A protein surface that mixes exposed aromatic rings with acidic side chains and free backbone groups poses a double problem: a binder must cover the nonpolar atoms while leaving the polar ones with water or a hydrogen-bonding partner. Here a nanobody faces such a site on an MPN domain-containing protein from Betaproteobacteria. All structures and outcomes come from computational prediction, and no binding has been measured.

The target sequence is MAALHLPARLRDRILTLAQKGYPEEVCGLLLGRQEADTVAVCDLHETRNVHPDRTADRFLIEPQDYLGAERAAVERGLQVVGVWHSHPDHPACPSATDLEFAWPGWSYPIVSVNSGVATELRSWRLDGEVFSEEEMFP

The starting nanobody is QVQLVESGGGLVQAGGSLRLSCVVSGSIGNVIFMGWYRQAPGKQRELVAAIYPVGFTEYVDSVKGRFTISKDNAKKTVYLQMNSLKPEDTADYFCNLERYSGGIEDVWGQGTQVTVSS

The predicted pose of the binder on its target:
């Protein structure tokens, strides 16, 4: 069963970043390890969302930023294990665009920020051709 | 263990189209990116197109607007749609997967030949 280990300190940092970015969609990379069906997050990597539309359900990260994050993670015995993003004034559910670009094995936490307040954080994994919600802990 | 098998190459007239397929078997693992490279006789292997987990694709300038890289997760397949083919596109085309497996590792297919006649 797919699960995400997202330590409370890192979860709180995601919520803070999402609120500070409101009303714009913001995103970041998850650094950690894949441990069987569990993604264990060890750190966050800040990224700039460069998507030209800047819609609530879209993000785009430059390949050089992503590849740089992977290289830096490997030096620490880690890897990129997912990407989180915010949904200003929309539910914490993946869009069709999120599904189109999803990769197997990655975790996709989505934080809903309603009127500047983070109200919901849910995480998703690709399961065949659809997203399935994964359990977060602690 | 992961293995890449390309198909879809062949002989085509200039201006024609081909679609290359790269089927991934085994555990794909911790993918950094996937891509297509090509190597013409006497030339160095060059990146043609890449697809990244973060919603980005890249293309070499000479194929922009003509080639499209895409993936089908259910079929574990990466495609290269090649339109408006030119004789200079003639090359061996190789599927590549870069992943983390105790370090950064490149996995290559055996290649598929594309010949574009004038």
């Amino acid at each position: 069963m797919a699960a995400l280990h997202l330590p409370a300190r890192l979860r709180d940092r995601i919520l803070t970043l999402a609120q500070k970015g409101y009303p714009e969609e913001v995103c970041g990379l998850l650094l950690g390890r894949q441990e069987a069906d569990t993604v264990a997050v060890c750190d966050l990597h800040e990224t700039r969302n460069v998507h030209p539309d800047r819609t609530a359900d879209r993000f785009l990260i430059e390949p050089q930023d992503y590849l740089g994050a992977e290289r830096a993670a490997v030096e620490r015995g880690l890897q990129v294990v997912g990407v989180w993003h915010s949904h200003p004034d929309h539910p914490a559910c993946p869009s069709a665009t999120d599904l189109e670009f999803a990769w197997p094995g990655w975790s996709y936490p989505i934080v809903s920020v309603n009127s500047g307040v983070a109200t919901e954080l849910r995480s998703w994994r690709l399961d065949g051709e659809v997203f399935s919600e994964e359990e977060m802990f602690p | 263990q992961v293995q890449l098998v390309e198909s879809g190459g062949g002989l085509v007239q200039a201006g024609g189209s081909l679609r290359l397929s790269c089927v991934v078997s085994g555990s794909i693992g911790n993918v950094i990116f996937m891509g297509w490279y090509r190597q013409a006789p006497g030339k160095q292997r060059e990146l043609v197109a890449a697809i990244y987990p973060v919603g980005f694709t890249e293309y070499v300038d000479s194929v922009k607007g003509r080639f499209t890289i895409s993936k089908d997760n259910a079929k574990k397949t990466v495609y290269l749609q090649m339109n408006s083919l030119k004789p200079e596109d003639t090359a061996d085309y190789f599927c590549n997967l870069e992943r983390y497996s105790g370090g950064i590792e490149d996995v290559w297919g055996q290649g598929t030949q594309v010949t574009v006649s004038s």

Numbering is sequential along each chain and follows no antibody scheme. Substituted residues are always the binder's, and their contact partners are the target's. At the outset, CDR1 and CDR2 supply most of the interface, gathering around target Tyr66 and Trp103.

The first mutant combines p.Tyr52Ile and p.Gly55Met in CDR2. Tyr52 rests against Pro63, Tyr66 and Leu67 and makes a backbone hydrogen bond to Trp103, while Gly55 grazes Leu60 and Phe101. The mutant is a poorer predicted binder than the start. It cannot be placed reliably on the target, leaving the cause open.

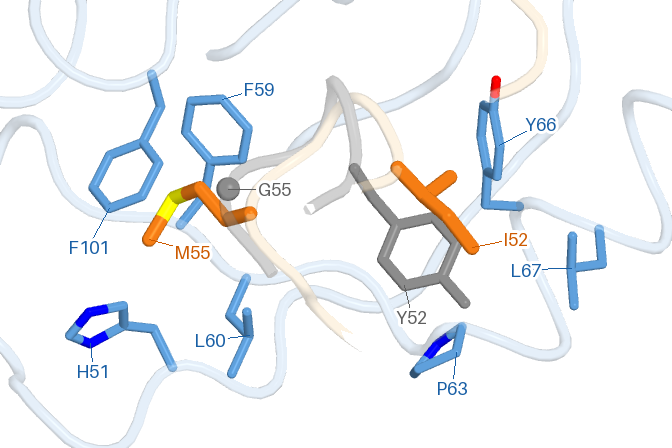
The p.Tyr52Ile and p.Gly55Met sites near target Leu60, Tyr66 and Phe101, with old side chains gray, new ones orange and target residues blue. Dashes in these pictures mark polar contacts in a single prediction; a bond that most other predictions lack is treated as absent in the text.

In the pair p.Gly29Arg and p.Val54Leu, the CDR1 glycine has no steady partner, whereas the CDR2 valine contacts Ile61, Tyr66 and Trp106. This mutant is predicted to bind more tightly and becomes the best design so far. Leu54 additionally reaches Val83, perhaps filling the hydrophobic pocket better, and Arg29 brushes Gln34 and Ala36. Binder Asn30 and Val31 gain backbone hydrogen bonds to Gln34 and Trp103, respectively, while binder Ile32 loses its hold on Tyr66 and Glu70. Neither substitution can be credited alone.

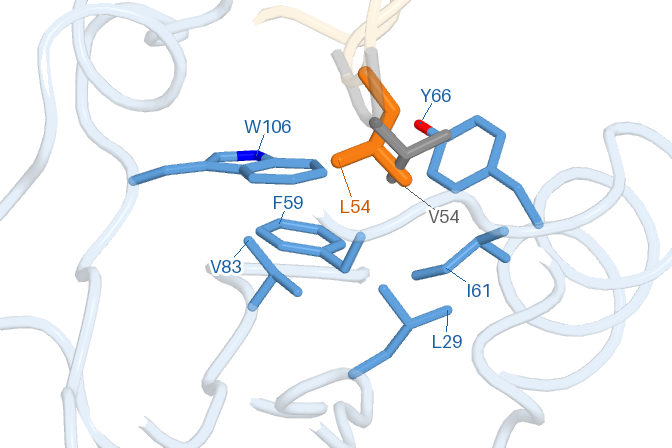
The p.Val54Leu site among target Ile61, Tyr66, Val83 and Trp106.

The substitutions p.Asn30Thr and p.Pro53Ile replace an asparagine hydrogen-bonded to Gln34 and Gln79 and a proline nestled against Tyr66, Trp103 and Trp106. Together they are predicted to weaken binding, and no dependable binding geometry emerges. Threonine may be too short for the amide's bonds, or isoleucine may fit the aromatic cluster less well than proline's compact ring.

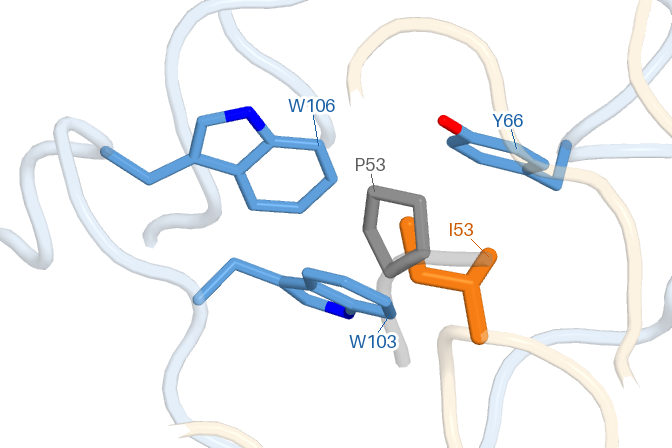
The p.Pro53Ile site with target Tyr66, Trp103 and Trp106.

In CDR1, p.Val31Ile enlarges a residue that lies against Trp103 and forms a backbone hydrogen bond with it. The substitution is predicted to stabilize the complex and is retained. The contacts are unchanged, so the extra carbon may simply cover the indole more fully.

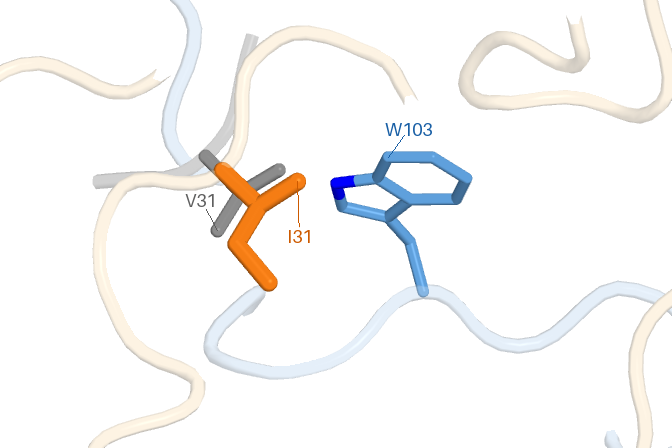
The p.Val31Ile site beside target Trp103.

The next mutant joins p.Ile32Phe, at a CDR1 residue skimming Glu70 and Trp103, with p.Arg99Ile, at a CDR3 residue lacking a steady partner. It is expected to be a stronger binder, and both substitutions are kept. Phe32 settles against Glu70 and Val74, binder Met34 meets Pro104, and binder Phe56 reaches Leu67. The ring plausibly covers more of the target helix, although Ile99, still out of contact, could contribute indirectly.

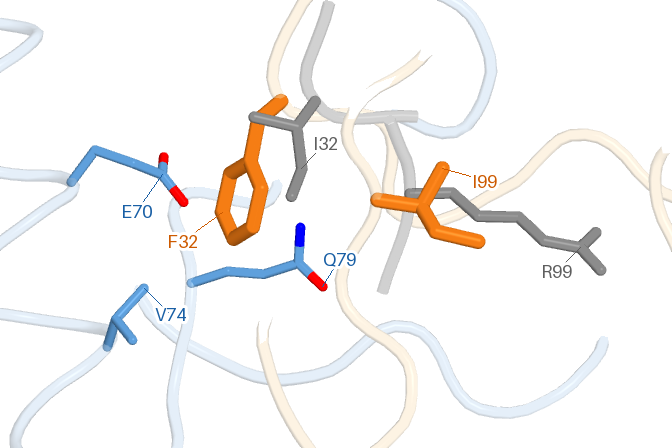
The p.Ile32Phe and p.Arg99Ile sites, shown with target Glu70, Val74 and Gln79.

With p.Phe33Tyr and p.Phe56Ile, the residues replaced are a CDR1 ring at the fringe of Trp103 and a CDR2 ring lying across Pro63, Tyr66 and Leu67. Predicted binding is essentially unchanged, and neither is adopted. Tyr33 stays marginal, while Ile56 keeps Pro63 and Tyr66, suggesting that a smaller hydrophobe can serve there.

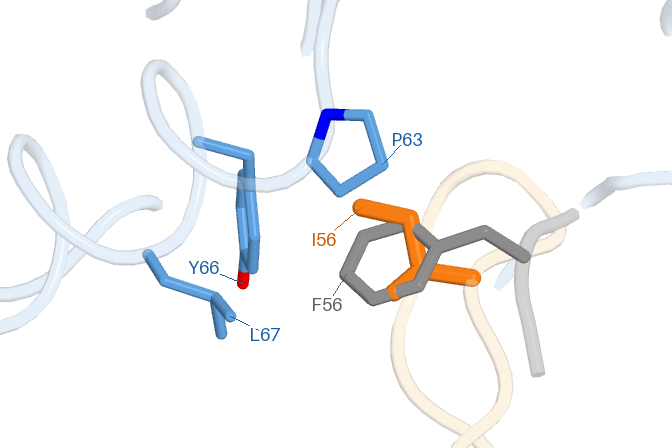
The p.Phe56Ile site with target Pro63, Tyr66 and Leu67.

The pair p.Arg29Met and p.Pro53Arg alters an arginine that now rests on Ala36 and hydrogen-bonds to its backbone, along with the proline in the aromatic cluster. This mutant is predicted to bind far more weakly, and its placement is uncertain. Methionine cannot donate that side-chain bond, and a long, charged residue probably fits badly in the proline's space.

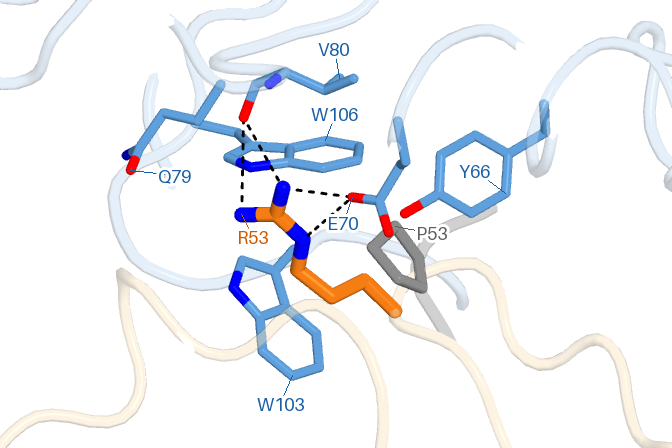
The p.Pro53Arg site with target Tyr66, Glu70, Trp103 and Trp106.

Made alone, p.Tyr52Ile removes a ring that by now only brushes Leu67 and Trp103. The result is a much poorer predicted binder. Ile52 contacts Tyr66, and binder Phe56 parts from Leu67. These small shifts hardly explain the effect, and the tyrosine may instead support the shape of CDR2.

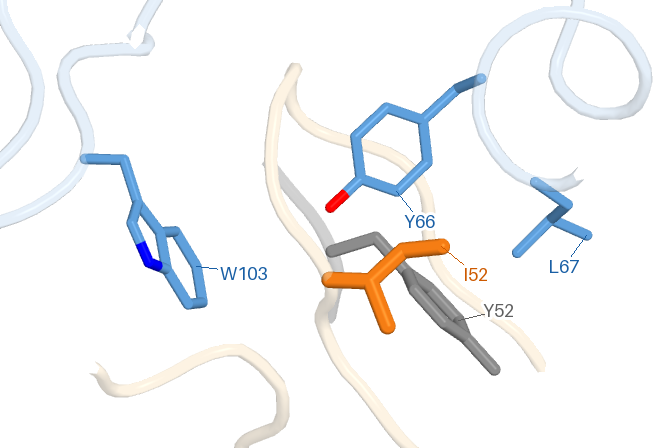
The p.Tyr52Ile site near target Tyr66, Leu67 and Trp103.

The reversions p.Arg29Gly and p.Phe32Ile remove the arginine bonded to Ala36 and the ring on Glu70 and Val74. They are predicted to destabilize the complex. Both restored residues make only glancing contacts, and binder Phe56 loses Leu67. A looser CDR1 is the likely cause, though the two effects cannot be separated.

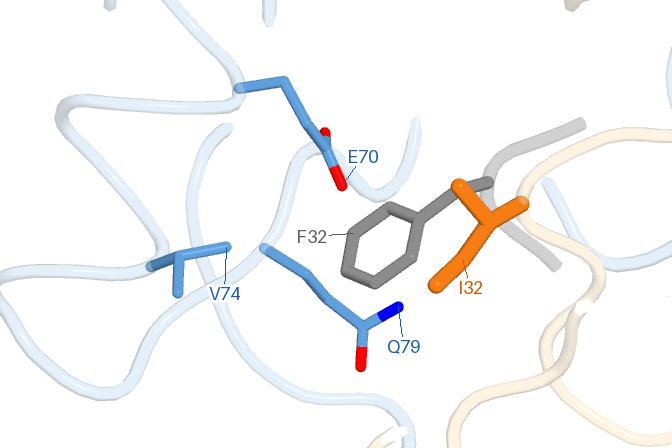
The p.Phe32Ile site with target Glu70, Val74 and Gln79.

Another mutant carries p.Ile31Leu, at the residue held against Trp103, and p.Tyr52Gln, at the ring bordering Leu67 and Trp103. It is expected to be a far weaker binder. Leu31 preserves its predecessor's contacts, Gln52 grazes Trp103, and binder Phe56 again leaves Leu67. Given the result for p.Tyr52Ile, suspicion falls on the missing ring, without clearing the leucine.

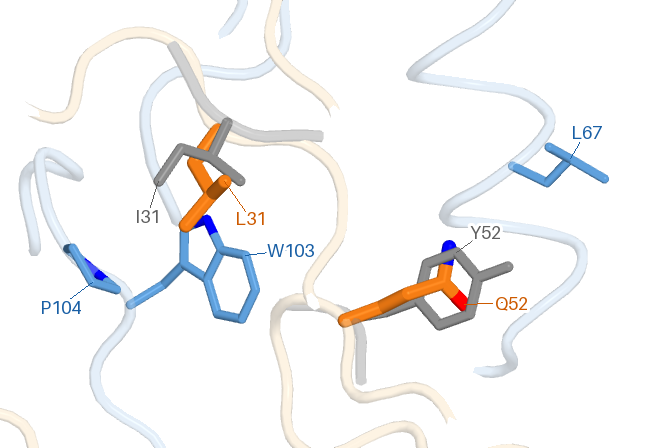
The p.Ile31Leu and p.Tyr52Gln sites with target Leu67, Trp103 and Pro104.

The substitutions p.Arg29Lys and p.Leu54Lys change the partner of Ala36 and the leucine enclosed by Ile61, Tyr66, Val83 and Trp106. They are predicted to weaken binding greatly, with no trustworthy model of the complex. Burying a charge in a hydrophobic pocket is probably costly, and lysine may also mimic Arg29 imperfectly.

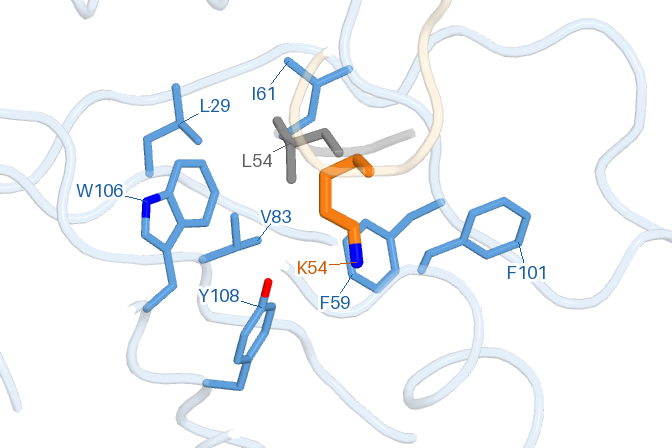
The p.Leu54Lys site among target Ile61, Val83 and Trp106.

With p.Tyr52His, the residue lightly touching Leu67 and Trp103 changes again. The mutant is a comparable predicted binder, and tyrosine stays. His52 makes the same faint contacts, although binder Arg29 lies less closely against Ala36. Set beside isoleucine and glutamine, histidine suggests that a flat aromatic ring is what matters here.

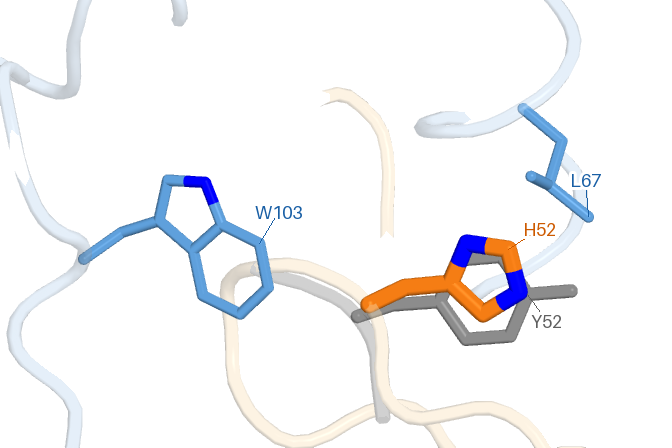
The p.Tyr52His site near target Leu67 and Trp103.

The single substitution p.Phe32Leu exchanges the ring on Glu70 and Val74 for an aliphatic group. Predicted affinity is about the same, and phenylalanine remains. Leu32 keeps only Glu70, implying that neither aromaticity nor this contact with Val74 is essential.

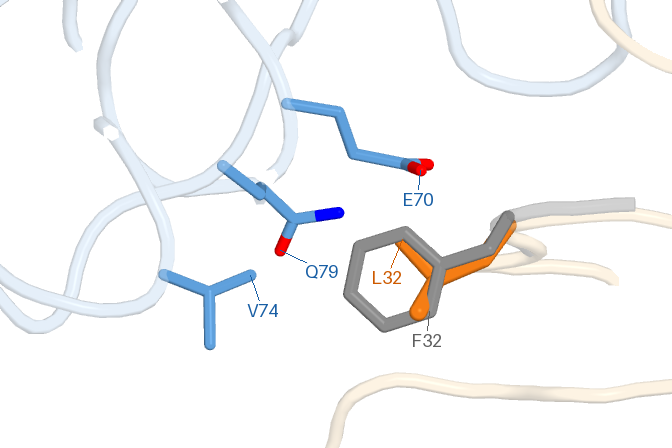
The p.Phe32Leu site with target Glu70, Val74 and Gln79.

In CDR1, p.Ile28Phe and p.Phe33Ser replace residues that scarcely reach Pro104 and Trp103, respectively. The mutant is a better predicted binder and becomes the best design so far. Phe28 lies against Pro104, while Ser33 remains peripheral. Binder Asn30, Leu54 and Phe56 lose close packing with Gln79, Val83 and Leu67, respectively. A favorable pairing of aromatic ring and proline may outweigh these losses, but the serine could also contribute.

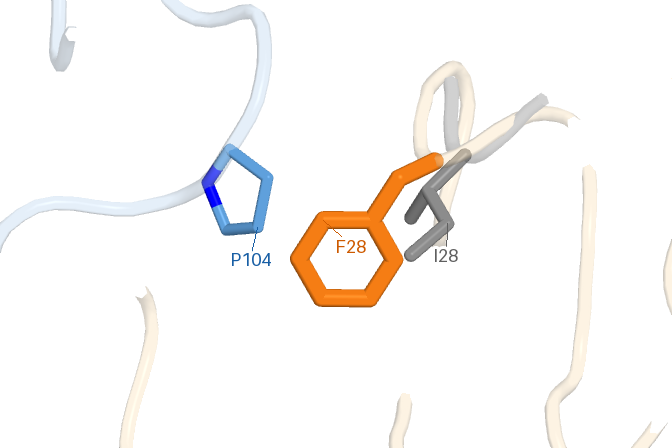
The p.Ile28Phe site beside target Pro104.

The combination of p.Phe32Leu and p.Leu54Tyr changes the ring on Glu70 and the leucine contacting Ile61, Tyr66 and Trp106. This mutant is predicted to bind more weakly. Leu32 retains Glu70, but Tyr54 trades the leucine's partners for Phe59 and Val83. Since p.Phe32Leu is neutral in an earlier background, the likelier cause is a tyrosine too bulky to sit as leucine does.

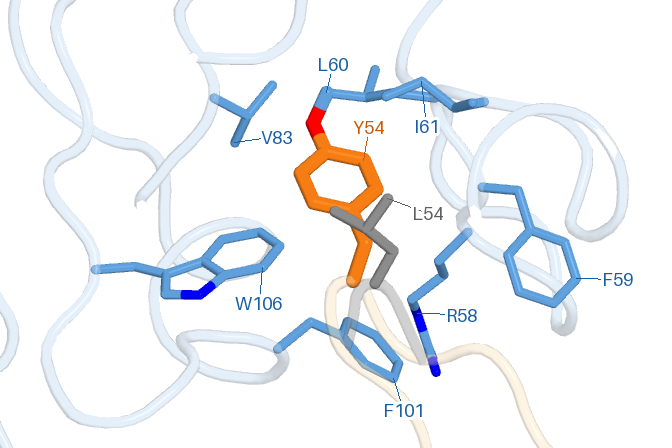
The p.Leu54Tyr site among target Phe59, Ile61, Val83 and Trp106.

The best design overall carries p.Ile28Phe, p.Gly29Arg, p.Val31Ile, p.Ile32Phe, p.Phe33Ser, p.Val54Leu and p.Arg99Ile. It is predicted to bind far more tightly than the start, through a confidently modelled interface.

Its sequence is QVQLVESGGGLVQAGGSLRLSCVVSGSFRNIFSMGWYRQAPGKQRELVAAIYPLGFTEYVDSVKGRFTISKDNAKKTVYLQMNSLKPEDTADYFCNLEIYSGGIEDVWGQGTQVTVSS

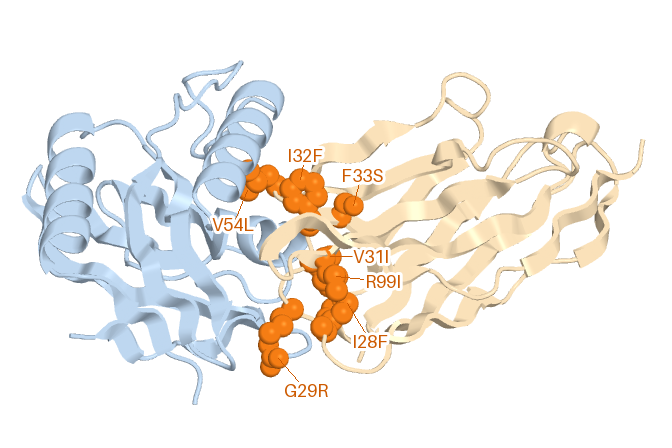
The final complex, with the target pale blue, the binder pale orange and side chains that differ from the start as orange spheres.

The predictions favor a binder that covers target Tyr66, Trp103 and Trp106 with closely fitting nonpolar residues: isoleucine at binder position 31, proline at 53 and leucine at 54. Around this core, they favor phenylalanine at 28 against Pro104, phenylalanine or leucine at 32, a hydrophobe at 56, and an aromatic ring at 52 despite its sparse contacts. Hydrogen bonds line the rim, from binder Arg29 to Ala36, Asn30 to Gln34 and Gln79, framework Lys71 and Asn73 to Ala102, and CDR3 Tyr100 to Gly77. Although much of the evidence comes from paired substitutions, the predictions argue against positive charge at 53 or 54, a bulky ring at 54, and giving up either the proline at 53 or the aromatic ring at 52.